# Antibody Fv design against a cyanobacterial blue copper domain

Target, a blue (type 1) copper domain-containing protein from Cyanobacterium: MVRAKTIVKSLLAVVALTGLAACQTELEVPNDAVSGDGTVDENVMLNTQPTISVAMNAEGREFSLDGDEEANPTLSVPQGSMVEVTFCSTGGTHDWVVDELNVATEQVSDGDECSTVQFTADQVGEFEYYCSVGNHREEGMVGVLIVE

Starting Fv: VH: DVQLQESGPSLVKPSQTLSLTCSVTGDSNSDNIDSWIRKFPGNRLEYMGYVDESGDSAYNPSLKSRISITRDTSKNQYYLDLNSVTTEDTATYYCANRPYYYWGQGTLVTVSA VL: DIVLTQSPATLSVTPGNSVSLSCRASQSVYRQLHWYQQKSHESPRLLIKAASQRMSGIPSRFSGSGSGTDFTLSINSVETEDFGMYFCQQGYGDGFTFGGGTKLEIK

Modelled complex:
């Protein structure tokens, strides 16, 4: 039985935060929220729009989330999310590709700078992510991305 | 820095096997894919093939019947063998590793009777 | 197989002018398109990786753009040291396919 894990990171400025960053009254919204920096306006809050961050590693013929040993995990993200995947190798040369979302990282090796890609998860469904290097996909280097 | 250096004969007779060695020094990443690429007279580049970190190889289909690329990780070397050469195999041969950052200086190999 | 078609085959340019080099792929290579410069008697030198990422030490007059199938290398204010061959290469999957090259020469 394969355990499914969902890693979703959202940065949400609820009307006011940091130091807080929060809410302000010069807008109908977050303007009072906050701090000596309670002057956070709507433009500043829009600049903090949430992006779901996925830290993905690869070694051998397996993908894994950073800090987790589950092989080729199923990923779940909400529809409409902006997703940023940071992809690193911890052994071998690999990439991370999802054809239906038209996204592919660079190929990277252990010790190289990681490759970061972004996409918007605007189509509901289940999509394979895979490594395109050599015969890795045929050898099972593939997982599932769920948008729901 | 990673450095790659090709070595081997500069002249090979038709029908013989061309054998080249790539020596890797510096901060080598043994997890890189090790490739051979050649440049023909007229400046056309051809990807010949590679050997990966597991020792698995893949080759350009046009060369598949006569090429072998292997590695010896204990020596930080990898090798090209190209069988049954003709004058059309005259080229400058480069070793290079991925992800595409490091190339050797190249070695000209002439195939001539 | 993915075919990369570079155009033009030769560009003659007076130093100080700007040029654009085209690379077209027969199918999408996403952003896995790289540009190399090769001067006479030298090894290829990586200029731009992943369509638009300029490598360390490459002058800012070089820039790359594009995704999918259509890619461009631009050189603003060409200098005499820029003359030579320029190749595009795709790095998706196993197919490290090269374009036929564009020769940049003095007018």
């Amino acid at each position: 039985m394969v355990r499914a894990k969902t890693i979703v990171k959202s940065l949400l400025a609820v009307v006011a935060l940091t130091g807080l960053a929060a809410c302000q009254t010069e807008l109908e919204v977050p303007n009072d929220a906050v701090s000596g920096d309670g002057t956070v306006d709507e433009n500043v809050m829009l600049n903090t729009q949430p992006t779901i961050s996925v830290a993905m590693n690869a070694e051998g013929r397996e993908f894994s989330l950073d800090g987790d040993e589950e092989a080729n995990p199923t990923l779940s993200v909400p529809q409409g999310s902006m997703v940023e995947v940071t992809f690193c190798s911890t052994g071998g040369t690999h990439d991370w590709v999802v054809d239906e979302l038209n996204v592919a990282t660079e190929q990277v090796s252990d010790g190289d700078e990681c490759s970061t890609v972004q996409f918007t998860a605007d189509q509901v469904g289940e999509f394979e992510y895979y490594c395109s290097v050599g015969n890795h996909r045929e050898e099972g280097m593939v997982g599932v991305l769920i948008v729901e | 820095d990673v450095q790659l250096q090709e070595s081997g004969p500069s002249l090979v007779k038709p029908s013989q096997t061309l054998s080249l060695t790539c020596s890797v020094t510096g901060d080598s990443n043994s997890d890189n894919i090790d490739s051979w690429i050649r440049k023909f007279p007229g400046n056309r580049l051809e990807y010949m093939g590679y050997v990966d970190e597991s020792g698995d190889s893949a080759y350009n289909p046009s060369l598949k019947s006569r090429i072998s690329i292997t590695r010896d990780t204990s020596k930080n070397q990898y090798y090209l063998d190209l069988n049954s050469v003709t004058t059309e195999d005259t080229a400058t041969y480069y070793c290079a590793n991925r992800p595409y950052y490091y190339w050797g200086q190249g070695t000209l190999v002439t195939v001539s009777a | 197989d993915i075919v990369l078609t570079q155009s033009p085959a030769t560009l003659s340019v007076t130093p100080g002018n700007s040029v654009s080099l085209s690379c077209r792929a027969s199918q999408s290579v996403y952003r896995q398109l790289h540009w190399y410069q090769q001067k006479s008697h030298e090894s290829p030198r990586l200029l731009i990786k992943a369509a638009s990422q300029r490598m360390s030490g490459i002058p800012s007059r070089f820039s790359g753009s594009g995704s999918g199938t259509d890619f461009t290398l631009s050189i603003n204010s060409v200098e005499t040291e820029d003359f030579g061959m320029y190749f595009c290469q795709q790095g998706y999957g196993d197919g490290f396919t090269f374009g036929g090259g564009t020769k940049l020469e003095i007018k």

The site is mostly loops and rich in acidic residues. The heavy chain meets target R61, G91 to T93 and S109 to D112, while the light chain covers V97 to Q107 and Y130 to G134. Residues labelled heavy or light are the antibody's, all others are the target's, and numbering is sequential along each chain.

All structures and binding changes here are computed, and none has been checked by measurement. Each candidate is built on the best design so far, called the template, and compared with it.

## 1. Light Y30L

The prediction for light Y30L is that binding is sharply down. The CDR-L1 tyrosine lies against V97 and N102 to A104 and hydrogen-bonds to D99, whereas the leucine variant has no reliable pose. Leucine lacks the ring and hydroxyl, which this starting interface may depend on. The template stays.

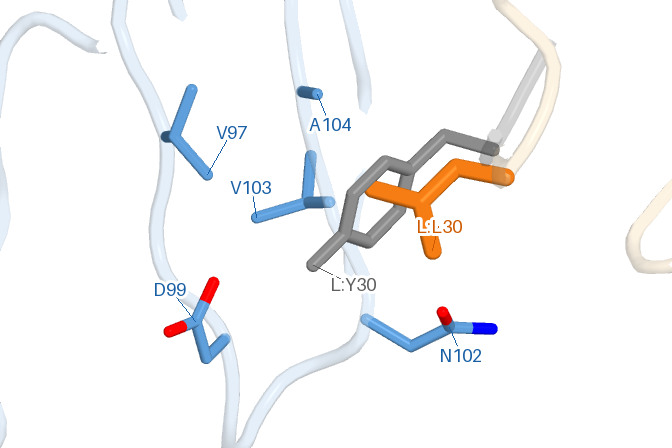
Light Y30L overlaid on the template's pose near V97, D99 and A104, with the old side chain gray, the new one orange and target residues blue. These views use one predicted model apiece and draw its polar contacts as dashes; some don't hold up in repeat predictions, and the text doesn't count them.

## 2. Heavy D56E + heavy A58V + light R31I + light Q53T

These swaps are predicted to strengthen binding. Light I31 rests on A104, T105 and E106, where arginine had no lasting contact, and light T53 turns a glancing touch on E106 into a hydrogen bond. Heavy E56 keeps the R61 salt bridge and remains near like-charged E139, while heavy V58 just brushes N135.

The pose shifts, pairing heavy R98 with D112 and costing heavy-chain hydrogen bonds to D110 and T93. No single swap can be credited, and all enter the template.

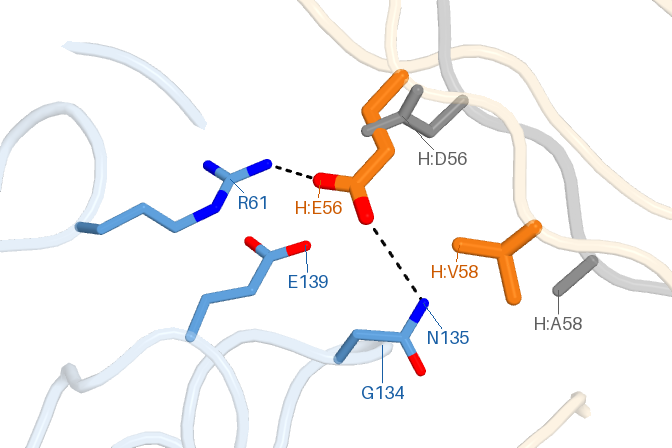
Heavy D56E + heavy A58V with R61, G134, N135 and E139.

## 3. Light D94N

After light D94N, the modelled interface is plausibly more stable. The CDR-L3 aspartate only grazes G134 and N135, but asparagine packs against G134 and hydrogen-bonds to N135. A neutral amide can donate hydrogen bonds and probably suits this acidic surface better than a carboxylate. The swap is kept.

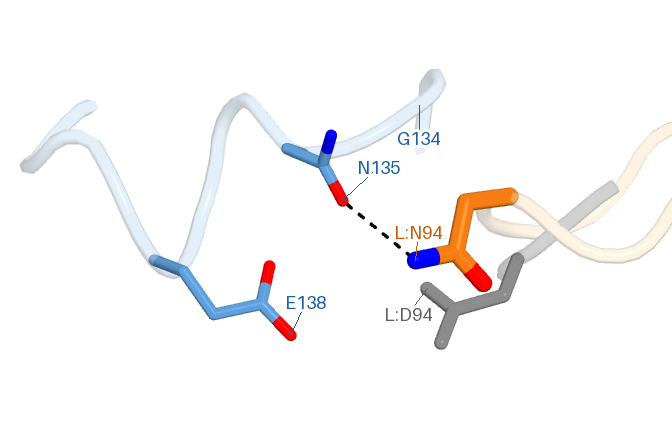
Light D94N with G134, N135 and E138.

## 4. Light I31L

Light I31L is probably a worse binder, as modelled. Isoleucine sits against T105 and E106, and leucine holds no contact. Heavy P99 gains S109, but light G93 loses its backbone bond to G134. Since the side chains are isomers, shape seems to matter more than hydrophobicity alone. Isoleucine stays.

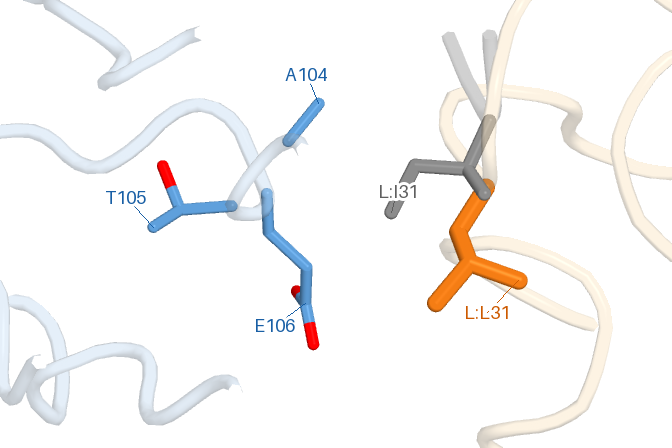
Light I31L with A104, T105 and E106.

## 5. Heavy P99Y + light Q32Y

This pair makes predicted binding much weaker. In the template, light Q32 hydrogen-bonds to D95 and the T105 backbone and lies against Q107, while heavy P99 has no stable contact. The variant binds in another pose, with light Y32 at R137, G140 and V142 and heavy Y99 at N135 and E138. Losing the glutamine's polar network is a plausible cause, though either ring could be responsible. Neither is kept.

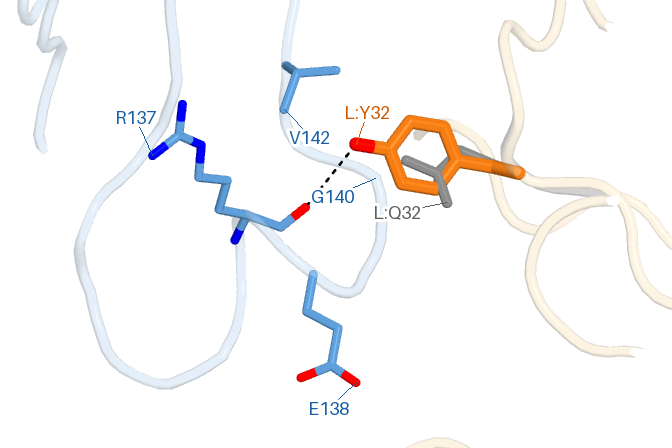
Light Q32Y with R137, E138, G140 and V142, the old binder overlaid on the new pose.

## 6. Light A50R

The light A50R variant is expected to associate far less readily than the template. The CDR-L2 alanine fits against E106. Arginine forms salt bridges with D95 and E106 and reaches A104 and T105, but the pose shifts and light Y30 leaves V97, D99 and N102. Despite new heavy-chain contacts, accommodating the long side chain apparently costs more than its charge repays. Alanine stays.

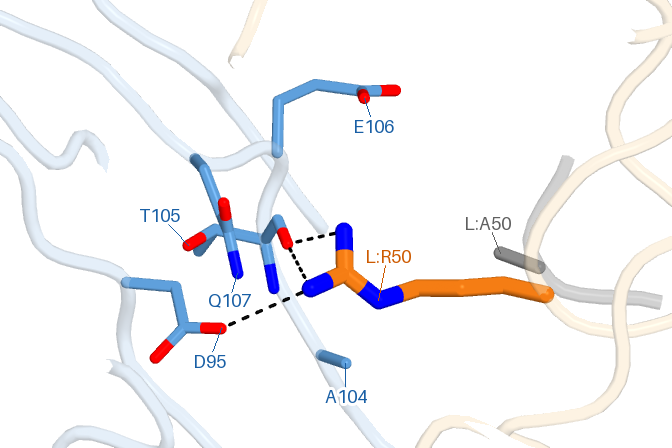
Light A50R with D95 and A104 to Q107, the old binder overlaid on the new pose.

## 7. Heavy D31S + light Y30L

For this pair, the computed call is that binding is up. Heavy D31 lies against G91 and D110, and serine gives up those contacts along with the likely repulsion from D110. Light L30 keeps V97 and A104 but drops the tyrosine's contacts with D99 and N102.

The same leucine fares badly in candidate 1, so its effect appears to depend on context, perhaps the intervening swaps or the accompanying serine. Both swaps enter the template.

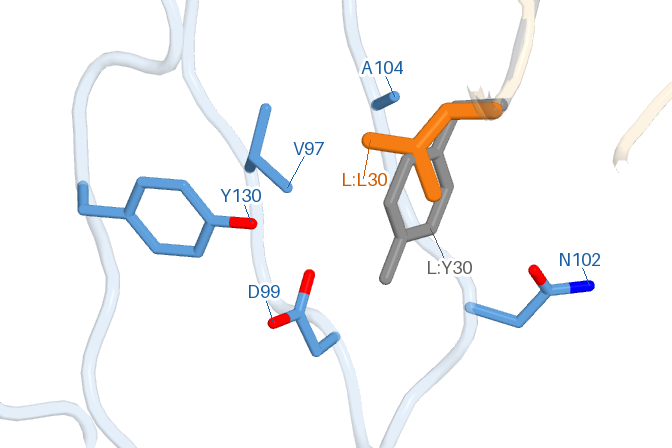
Light Y30L with V97, D99, N102, A104 and Y130.

## 8. Light G93K

Light G93K is predicted to weaken binding greatly. Glycine lets CDR-L3 hydrogen-bond backbone to backbone with S132 and G134. Lysine trades this for a salt bridge to D99, and light L30, I31 and Q32 lose V97, E106 and Q107 respectively, although heavy S31 gains G92 and T93. The close backbone approach probably leaves little room for a side chain. Glycine stays.

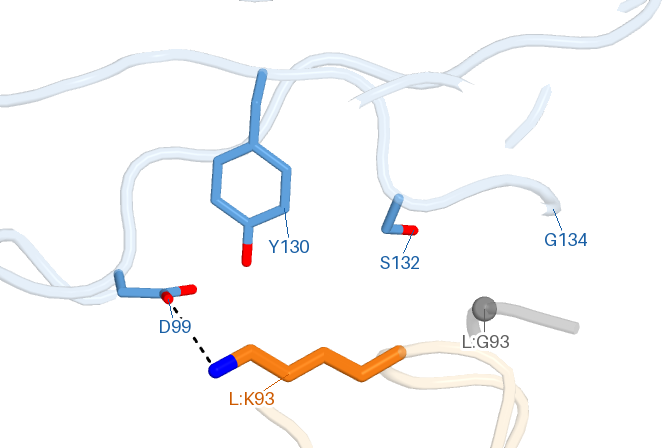
Light G93K with D99, Y130, S132 and G134.

## 9. Light I31W

With light I31W, the computed interface looks much less stable. Tryptophan keeps the isoleucine's contacts with A104 and E106 and adds T105. However, the pose shifts, light L30 leaves V97, and light Q32 loses D95 and Q107. The bulky ring seems to make room at its neighbours' expense, and it is not kept.

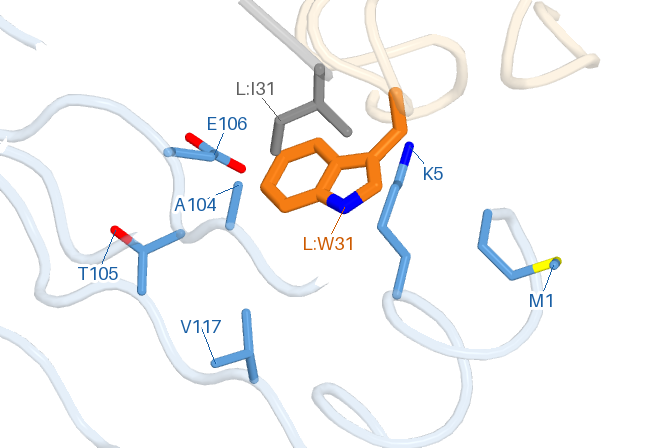
Light I31W with A104 to E106, M1, K5 and V117.

## 10. Heavy Y50R + heavy Y100F + light I31L + light Y92E

This combination is predicted to be a far worse binder. No dependable pose emerges, so only the old contacts can be read. Light Y92 hydrogen-bonds to Y130 and rests on S132, light I31 covers A104 and E106, and the heavy tyrosines touch little or nothing. Light I31L is already unfavourable alone, and glutamate at light 92 replaces a contacting ring with charge near an acidic surface, but blame cannot be divided. The template stays.

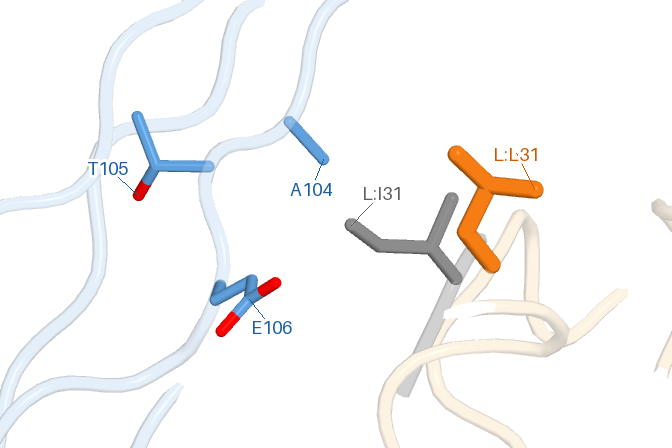
Light I31L overlaid on the template's pose near A104, T105 and E106.

## 11. Heavy R98L + light G91N

These swaps make predicted binding stronger. Heavy R98 lies on S109 and salt-bridges D112, whereas leucine only skims T93 and S109. Light N91 keeps the glycine's backbone bond to Q107, and heavy S54 gains a hydrogen bond to R61. The contacts do not readily explain the gain, but they suggest the D112 bridge is dispensable. Both swaps are carried forward.

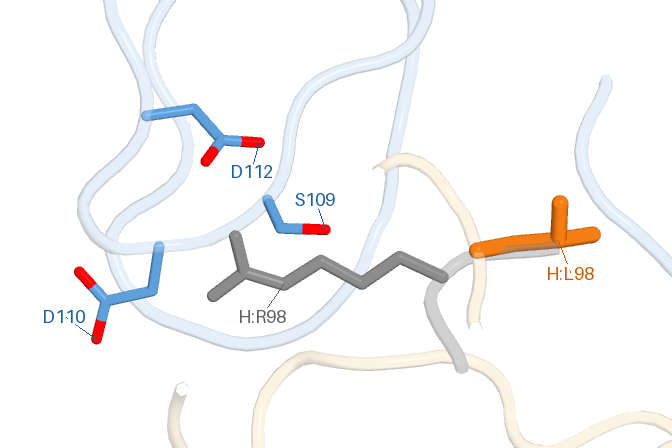
Heavy R98L with S109, D110 and D112.

## 12. Heavy D52I + light L30K

This variant is expected to associate much less readily, and it has no trustworthy pose. In the template, heavy D52 salt-bridges R61 and light L30 covers V97 and A104. Isoleucine removes a charge partner for R61, while lysine brings charge to a nonpolar patch. Either could account for the loss, and neither is kept.

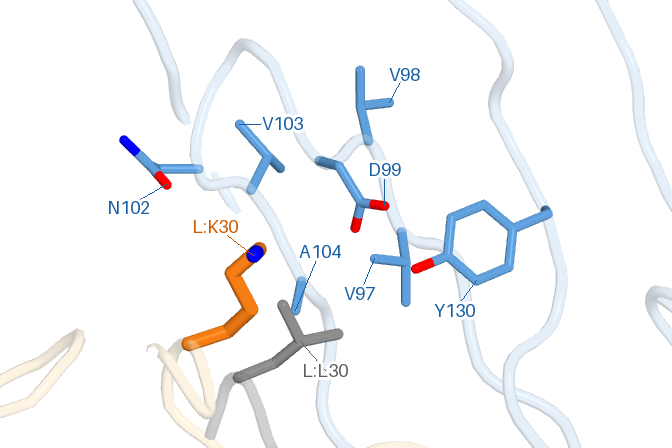
Light L30K with V97 to D99, N102 to A104 and Y130.

## 13. Heavy S54F

For heavy S54F, predicted binding is about flat. Serine hydrogen-bonds to R61, and phenylalanine instead packs against G60 and R61. Heavy N32 gains G92 while heavy E56 loses its bond to N135. The exchanges appear to cancel, suggesting a tolerant position. Serine stays.

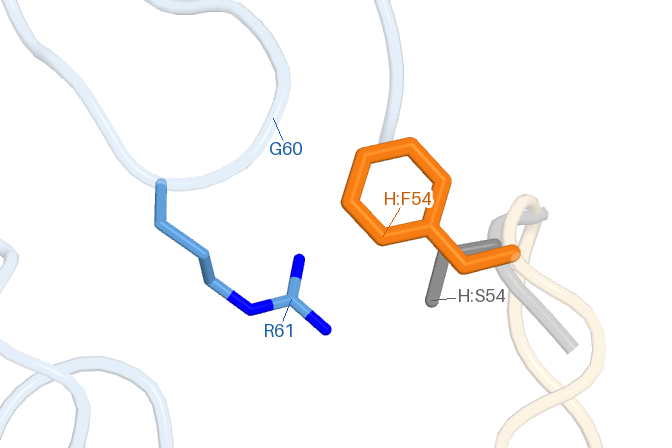
Heavy S54F with G60 and R61.

## 14. Heavy Y50L + heavy E53D + light I31V + light G93S

Together these swaps are computed to weaken binding severely. The shorter heavy D53 loses the R61 salt bridge and scarcely reaches G92, and heavy L50 drops a faint touch on V133 and G134. Light V31 leaves A104 and E106, and light S93 lacks the backbone bonds to S132 and G134. Heavy E56 also releases R61 and N135. The losses span both chains, with no single cause isolated. The template stays.

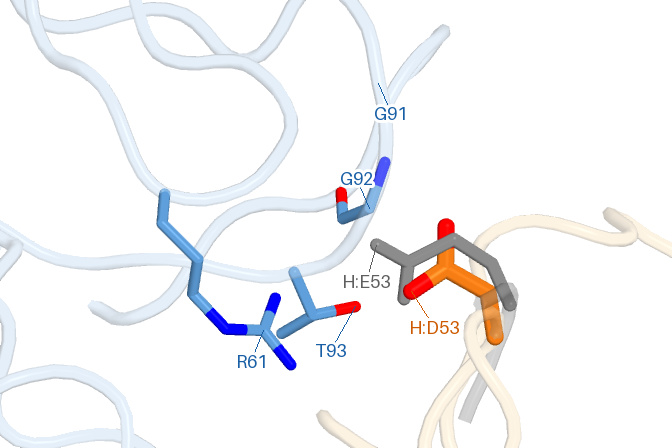
Heavy E53D with R61 and G91 to T93.

## 15. Light L30Y + light A50I

After this pair, the predicted interface is plausibly far less stable. Light Y30 regains the D99 hydrogen bond without the leucine's packing on V97 and A104. Light I50 still meets E106, but light I31 and T53 lose that residue, and light Q32 loses Q107. Crowding at light 50 would agree with candidate 6, though the tyrosine may contribute. Neither is kept.

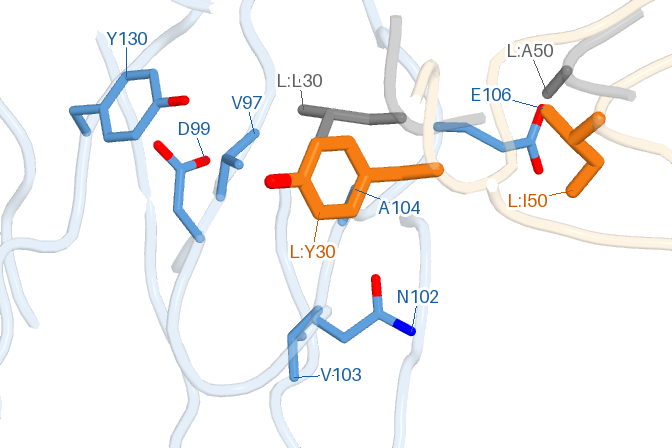
Light L30Y + light A50I with V97, D99, A104, E106 and nearby residues.

## 16. Heavy D52E + heavy E53L

This pair is probably neutral for predicted binding. Heavy E52 keeps the R61 salt bridge and adds packing and a hydrogen bond to H136. Heavy L53 gives up its R61 bridge but stays on G92, and heavy N32 gains G92 and S109. The new contacts may offset the lost charge pair. The template stays.

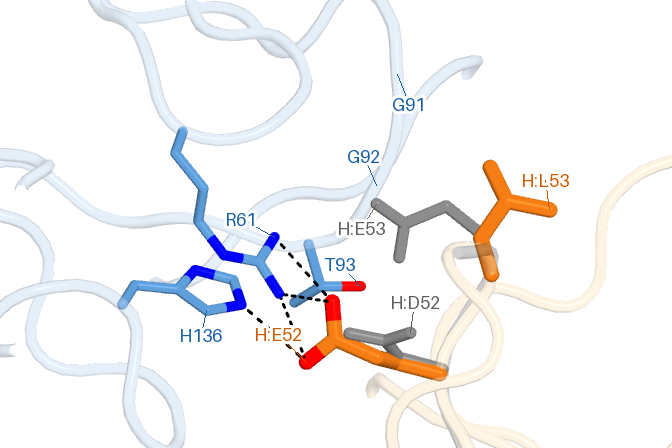
Heavy D52E + heavy E53L with R61, G91 to T93 and H136.

## What this target wants

The best design is candidate 11, which has a confidently modelled interface and is predicted to bind far better than the start. It carries heavy D31S + D56E + A58V + R98L and light Y30L + R31I + Q53T + G91N + D94N.

Final Fv: VH: DVQLQESGPSLVKPSQTLSLTCSVTGDSNSSNIDSWIRKFPGNRLEYMGYVDESGESVYNPSLKSRISITRDTSKNQYYLDLNSVTTEDTATYYCANLPYYYWGQGTLVTVSA VL: DIVLTQSPATLSVTPGNSVSLSCRASQSVLIQLHWYQQKSHESPRLLIKAASTRMSGIPSRFSGSGSGTDFTLSINSVETEDFGMYFCQQNYGNGFTFGGGTKLEIK

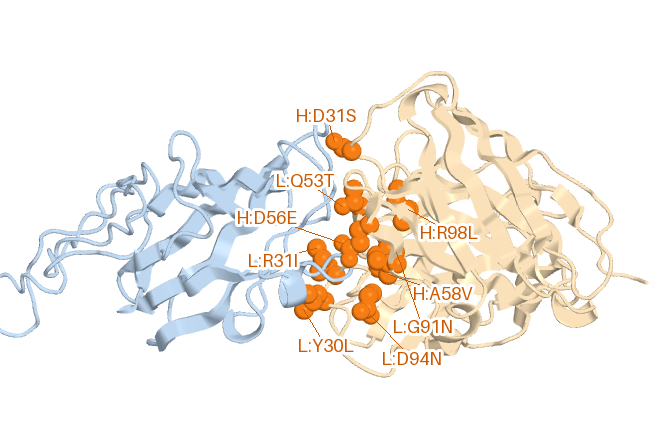
The final complex, with the target pale blue, the binder pale orange and side chains changed from the start as orange spheres.

On the heavy chain, the predictions favor acidic CDR-H2 residues around R61, supplied by heavy D52, E53 and E56. There is some latitude, as heavy 54 accepts an aromatic ring and heavy 53 accepts leucine alongside heavy E52. Neutral residues at heavy 31 and 98 are also favored, though each is tested only in a pair.

On the light chain, they favor a close fit along A104 to Q107: isoleucine specifically at light 31, a small residue at light 50, and polar partners in light Q32, K49 and T53. Leucine at light 30 suits V97 and A104 in the final context. In CDR-L3, the favored arrangement is light Y92 against Y130, glycine at light 93 for backbone pairing with S132 and G134, and a neutral amide at light 94 for N135.

The predictions argue against added bulk at light 31, 50 and 93, and against adding positive charge simply because the target is acidic. A new salt bridge is a poor trade here when it displaces the surrounding packing and hydrogen bonds.